# Side-chain changes in a minibinder for an RNA signal recognition particle protein

Target, listed as RNA signal recognition particle and possibly a single domain: MKKNKENYVDGFLLVVPKEKVEEYKKMAEGAKKLWLQHGALDYKECIGEDLNPKPPEGAPEIPLPRSFIEAAGAKPDETVWFSFIVFESRKHRDQVNAKVMVDMEKEMKDFKDKSMPLDIGRVFYGGFKVEVGG

Starting binder, 89 residues: NEELKKFVDLVIKRAEKKLKEKAKEGGNEEKAKELLKLFKDKLKKMLEKNYPISSISMFAMFFFLMLYFYDPSDDKNYKKIKDFIERFP

The two are predicted to dock like this:
């Protein structure tokens, strides 16, 4: 059985100040638990590492791809994150996200005295239908 | 539709409860009332325009994330939440 072509992904591009990475990871662990408990197929929080790749020596002179650093508007003291959540379908995604919204307070009560590790106004977010998968 | 209205009513009740808690902790009831009004008005507009539950869920999740970290004594915090509500398409 091949993967269901109706699989669906929520994607996020965001920045986290370097000094808040550990706080963000703790919050992300709670978010991961919440989404997986409600049926998400996968949850990944990926910190940017190799965001300025250089072409191999001797490569043709062609325009380089634009960087995720530029896209996110990240400053030198910020990290870039590419995060995603995988669902069975668009319908499944909508159902899980609604349930997560209802239950998210349970996972957030432990962060009462902490500052927000990210700026929501700088987050890119959207849903993507998987058109080619493996 | 009726399920979406129930969802929005739940979201509004939780926002009201959390903002009242934050106002008591920080002592700024005026700003909490303003944020609640802005949030409720935006949700009602989204319902009137037949936004799908996915958009309303996303709006609510980001709002609650910001609200959970909301510090009533910090004007930058207030302005960021207000701007988010007003700019959300």
């Amino acid at each position: 059985m091949k993967k269901n072509k109706e699989n669906y992904v929520d994607g996020f591009l965001l920045v986290v100040p370097k000094e808040k990475v550990e706080e963000y990871k703790k919050m992300a662990e709670g978010a991961k638990k919440l989404w997986l408990q409600h049926g998400a197929l996968d949850y990944k929080e990926c910190i940017g590492e190799d965001l300025n790749p250089k072409p191999p020596e001797g490569a043709p002179e062609i325009p380089l791809p634009r960087s995720f650093i530029e896209a996110a508007g990240a400053k030198p003291d910020e990290t870039v994150w590419f995060s995603f959540i995988v669902f069975e379908s668009r319908k499944h995604r909508d159902q899980v996200n609604a349930k997560v919204m209802v239950d998210m307070e349970k996972e957030m009560k432990d962060f009462k005295d902490k500052s927000m590790p990210l700026d929501i106004g700088r987050v890119f977010y959207g849903g993507f239908k998987v058109e080619v998968g493996g | 539709n009726e399920e979406l209205k129930k969802f929005v009513d739940l979201v509004i009740k939780r926002a009201e409860k959390k903002l009242k808690e934050k106002a008591k902790e920080g002592g700024n009831e005026e700003k909490a009332k303003e944020l609640l009004k802005l949030f409720k008005d935006k949700l009602k507009k989204m319902l009137e325009k037949n936004y799908p539950i996915s958009s309303i869920s996303m709006f609510a999740m980001f709002f609650f994330l910001m609200l959970y970290f909301y510090d009533p004594s910090d004007d930058k915090n207030y302005k960021k939440i207000k701007d988010f509500i007003e700019r959300f398409p």

The site combined a hydrophobic surface (target M27, W35, M101, M104, M108 and Y125), a polar edge (R90, R93, D94 and N97) and a loop running from F111 to I120. The binder laid helix 3 across it, with helix 1 beside target A98 to E105 and helix 4 near the loop.

All structures and binding effects here, however plausible, were computed and not measured. Each variant was built from and compared with the reference, the best design up to that point.

## F62V

F62V left predicted affinity about the same, so the reference stayed. Binder F62 had touched target I120 and Y125. Valine reached only I120, which lost its contacts with binder M66 and F84. The aromatic ring seemed dispensable.

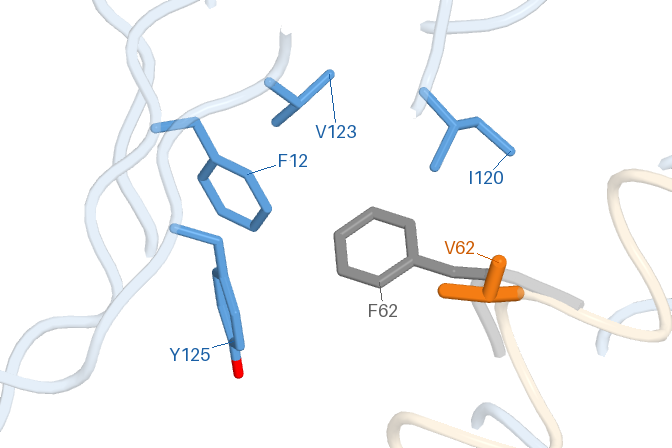
F62V near target F12, I120 and Y125, with the old side chain gray, the new one orange and target residues blue. Here and below, any dashes link polar atoms that lie close in one sampled model; the discussion ignores those that don't recur across predictions.

## S54Y, M61Y and F62M

Together, S54Y, M61Y and F62M lowered predicted affinity and were dropped. Binder S54 had hydrogen-bonded to target R90, M61 had rested against target W35 and M101, and F62 against I120. The variant could not be placed reliably, so crowding by the tyrosines was only a guess.

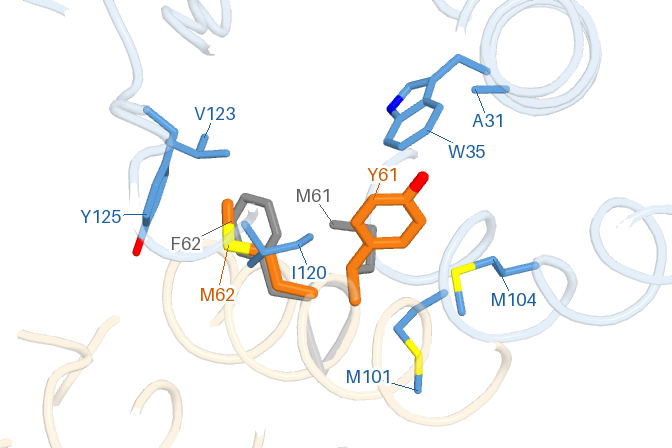
M61Y and F62M near target W35, M101, I120 and Y125.

## E25R

Predicted affinity hardly moved with E25R, which was not kept. Arginine replaced a salt bridge to target K112 with a close pairing of positive charges. That bridge apparently contributed little, as is common for exposed charges.

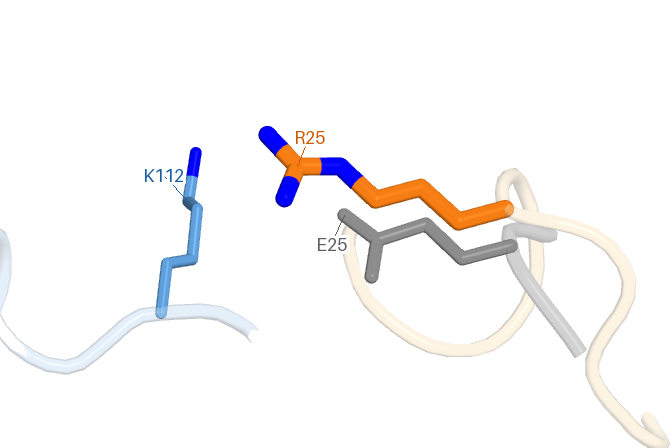
E25R beside target K112.

## F7W

F7W made no real difference to predicted affinity and was set aside. Tryptophan retained the phenylalanine's contacts with target A98 and M101 and hydrogen-bonded to the A98 backbone. The new bond may merely have replaced one to water.

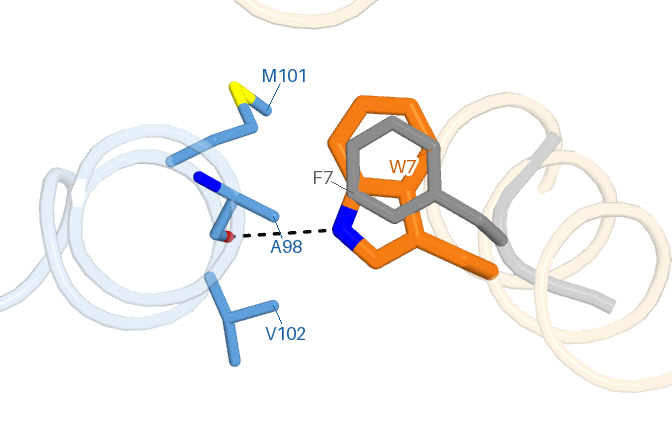
F7W beside target A98, M101 and V102.

## M61I

M61I raised predicted affinity and became the reference. Isoleucine stayed against target W35, M101 and M104 while exchanging polar N97 for nonpolar V100. A branched, less flexible side chain probably suited this hydrophobic pocket. Binder R14 and S54 also gained hydrogen bonds, to the target's M101 backbone and R93 respectively.

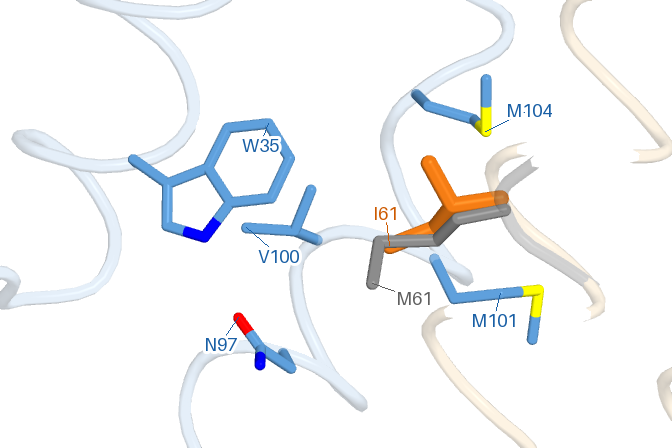
M61I among target W35, N97, V100, M101 and M104.

## D9E

With D9E, predicted affinity was essentially unchanged, and aspartate was retained. Neither acidic side chain made lasting contact with the target, although binder I53 slipped away from target D94.

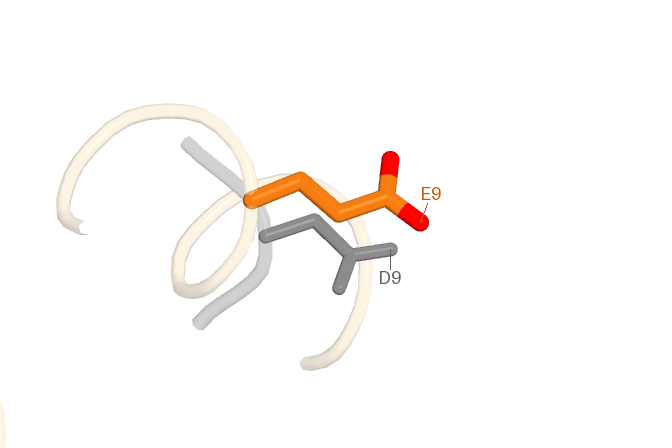
D9E, with no target residue close enough to draw.

## M58L

Predicted affinity fell with M58L, so methionine stayed. It had reached target F12 and Y125, whereas leucine met only Y125. The longer, flexible chain was probably needed to span these aromatic rings.

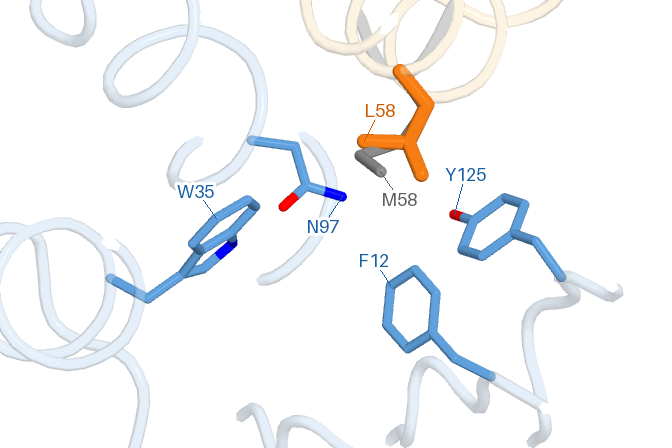
M58L near target F12, W35 and Y125.

## N50D, S57A and Y68F

N50D, S57A and Y68F gave higher predicted affinity, and all were carried forward. Binder position 50 stayed off the interface, and alanine at 57 lay against target N97 as serine had. F68 gave up the tyrosine's hydrogen bond to the target M108 backbone, kept touching M108 and F111, and added K112. Shedding hydroxyls may have eased burial, but no mutation could be credited alone.

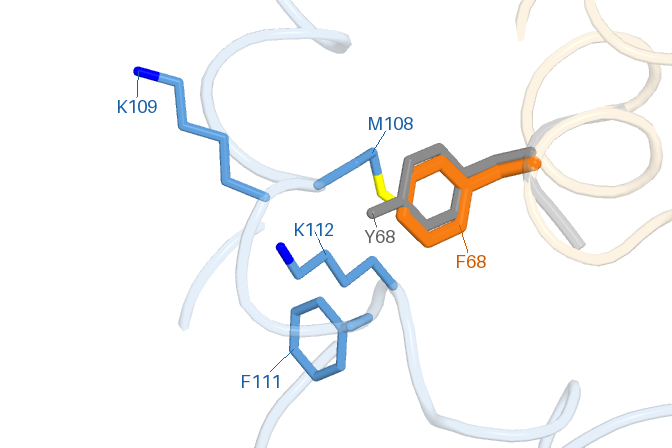
Y68F beside target M108, F111 and K112.

## F62L and P89Q

The pair F62L and P89Q increased predicted affinity and formed the next reference. Leucine held target I120 but lost the ring's contacts with F12 and Y125, while binder position 89 remained clear of the target. The contacts did not explain the gain or show which mutation caused it.

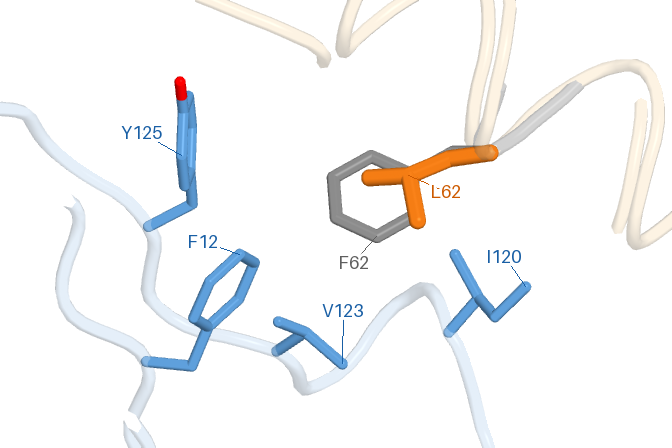
F62L near target F12, I120 and Y125.

## I53Y, A57D and F64Y

Predicted affinity was far lower with I53Y, A57D and F64Y, which were discarded. Binder Y53 still touched target D94, and Y64 added a hydrogen bond to target E105 while staying against M101 and M104. Binder D57, replacing the alanine beside target N97, formed a salt bridge with R93 but approached negatively charged D94. Binder S54 lost its hydrogen bonds to both. Disruption of this polar edge plausibly outweighed the new bonds.

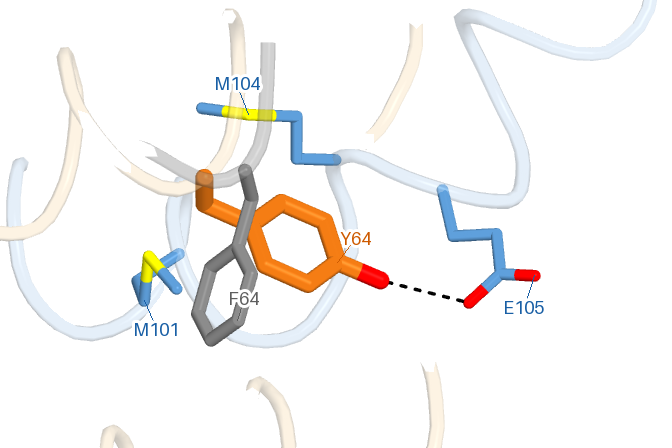
F64Y beside target M101, M104 and E105.

## F69W, K80Q and R87H

Combining F69W, K80Q and R87H produced similar predicted affinity, and the reference stood. Tryptophan occupied the phenylalanine's place between target M27, M108 and the loop, adding P117 and a hydrogen bond to the K114 backbone. The other mutations removed only glancing contacts with target D119 and G121. The loop appeared to have room for a larger ring.

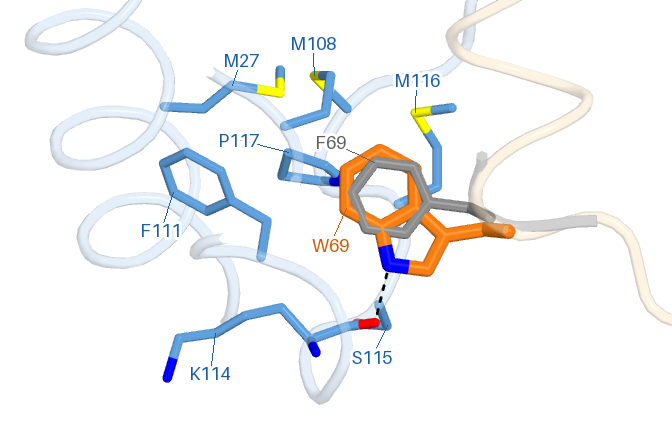
F69W among target M27, M108, F111, K114 and P117.

## F64K and F68W

F64K with F68W reduced predicted affinity, and neither was kept. Lysine traded the ring's nonpolar contact with target M101 for a backbone hydrogen bond, while tryptophan bonded to the backbones of target M108 and F111. Binder R14 lost its bond to M101, and binder K18 its salt bridge to E105. A charge on this methionine-rich surface may have been costly, though it was not tested alone.

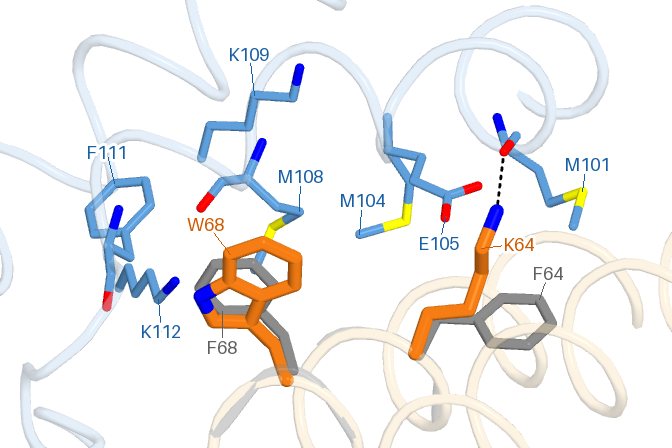
F64K and F68W near target M101, M104, M108 and F111.

## K18D and F84Y

Little changed in predicted affinity with K18D and F84Y, so both were left behind. Aspartate replaced the salt bridge to target E105 with neighboring negative charges, and tyrosine touched target I120 as phenylalanine had. This salt bridge, too, seemed expendable.

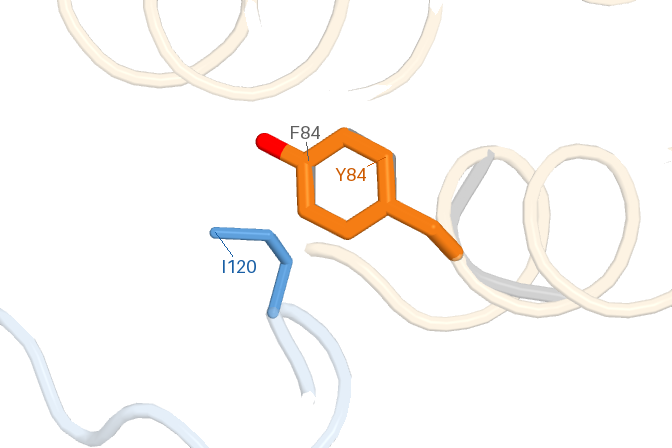
F84Y beside target I120.

## A57Y

A57Y sharply lowered predicted affinity and was rejected. Alanine had touched target N97, whereas tyrosine spread across D94, N97 and A98. Hydrogen bonds from binder S54 to target N97 and from binder R14 to the target M101 backbone disappeared. The ring was probably too large for the gap between the helices.

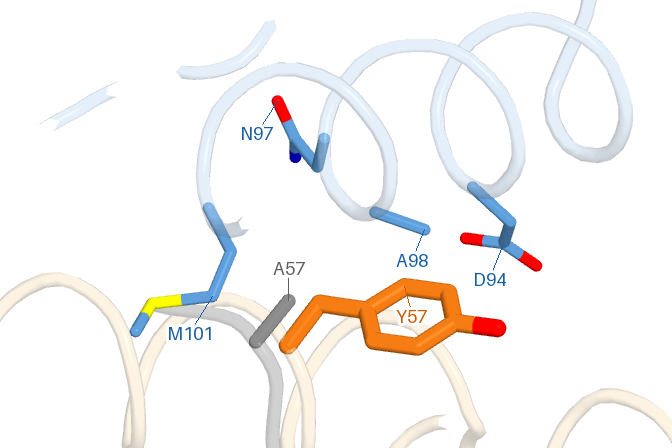
A57Y against target D94, N97 and A98.

## F7L, I53Y and F69L

Much lower predicted affinity followed F7L, I53Y and F69L, and the reference remained. Binder F7 had covered target A98 and M101, I53 had met D94, and F69 had nestled into the target loop. The variant's placement was too uncertain to interpret. Removing the rings may have cost hydrophobic contact, but I53Y had also appeared in an earlier large drop.

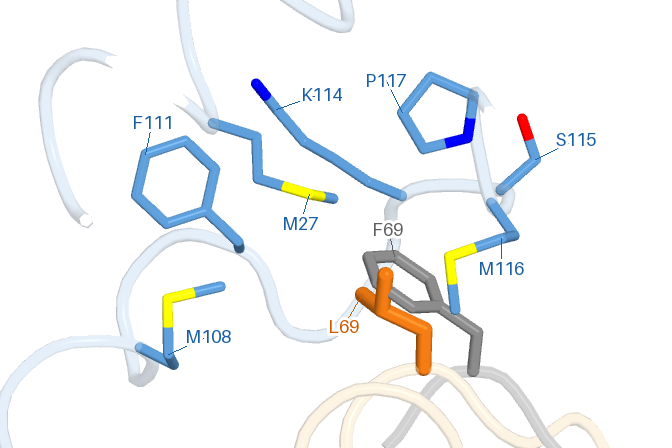
F69L near target M27, M108, F111 and M116.

## V11F, P52G and F69W

V11F, P52G and F69W brought a steep fall in predicted affinity and were not adopted. Binder F11 touched target M101 as valine had, but binder F7 shifted from M101 to V102. Glycine lost the proline's faint contact with target R90, and W69 lacked the phenylalanine's contact with target F111. Because F69W had been tolerated in another combination, crowding at 11 or extra flexibility at 52 seemed likelier causes.

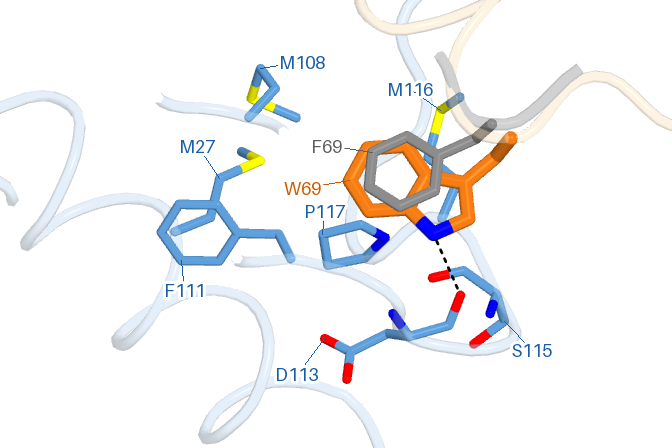
F69W among target M27, M108, F111 and M116.

## P52S

Predicted affinity rose with P52S, making it the reference. Proline had only grazed target R90; serine also brushed R93 and D94, and binder A57 gained contact with target M101. A small polar residue may have let helix 3 settle against the charged edge, though such light contacts left the cause uncertain.

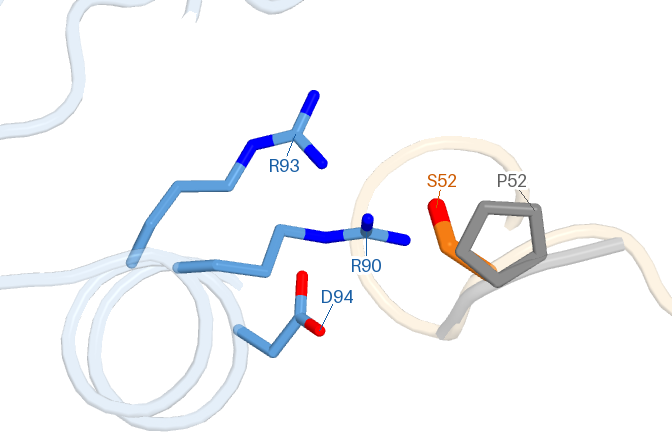
P52S near target R90, R93 and D94.

## F84L

F84L yielded comparable predicted affinity and was not kept. Leucine only skimmed target I120, where phenylalanine had rested, and binder M58 lost contact with target W35. A ring at 84 seemed optional.

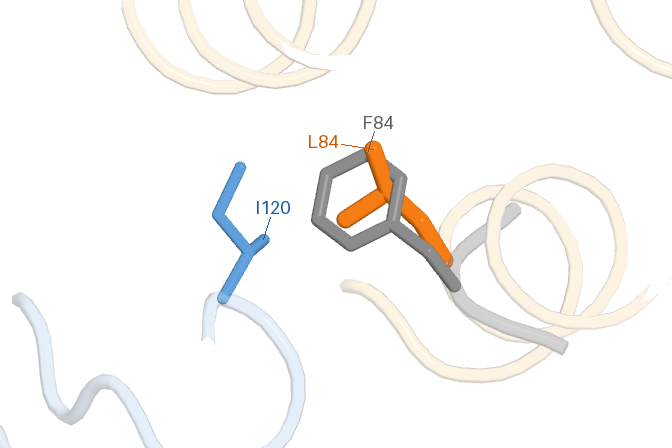
F84L beside target I120.

## The resulting design

The best design carried N50D, P52S, S57A, M61I, F62L, Y68F and P89Q. Its predicted affinity was far higher than the starting binder's, and its interface was modelled with confidence.

Final binder: NEELKKFVDLVIKRAEKKLKEKAKEGGNEEKAKELLKLFKDKLKKMLEKDYSISSIAMFAILFFLMLFFYDPSDDKNYKKIKDFIERFQ

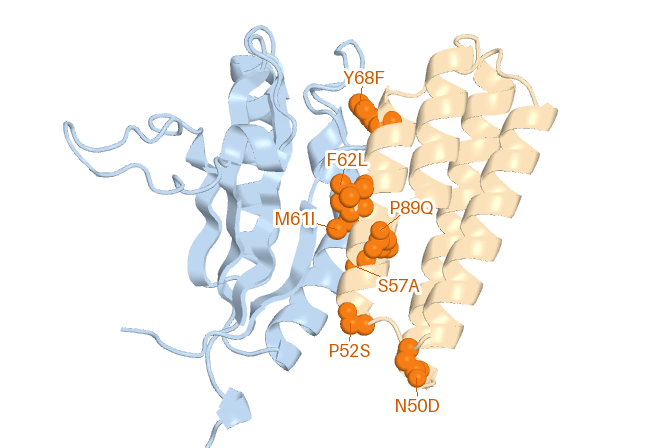
The final complex, with the target pale blue, the binder pale orange and side chains that differ from the start as orange spheres.

## What this target wants from a binder

The predictions favored a closely fitted hydrophobic face on binder helix 3. Isoleucine suited position 61, against target W35, M101 and M104, and methionine suited 58, reaching target F12 and Y125. Binder L62 and L65 covered target I120, while phenylalanines at 64, 68 and 69 ran from target M101 to the loop. On helix 1, binder F7, L10, V11 and R14 held target M101 and V102, although most of these were never varied alone.

Near target R90 to N97, the predictions favored small side chains: serine at binder 52, alanine at 57, and S54 with its hydrogen bonds intact. They argued against bulk at 57 and leucine at 58, and less certainly against charge at 57 or 64 and large rings at 11 or 53. Salt bridges from binder 18 and 25 appeared to matter little, and an added hydrogen bond was no guarantee of higher predicted affinity.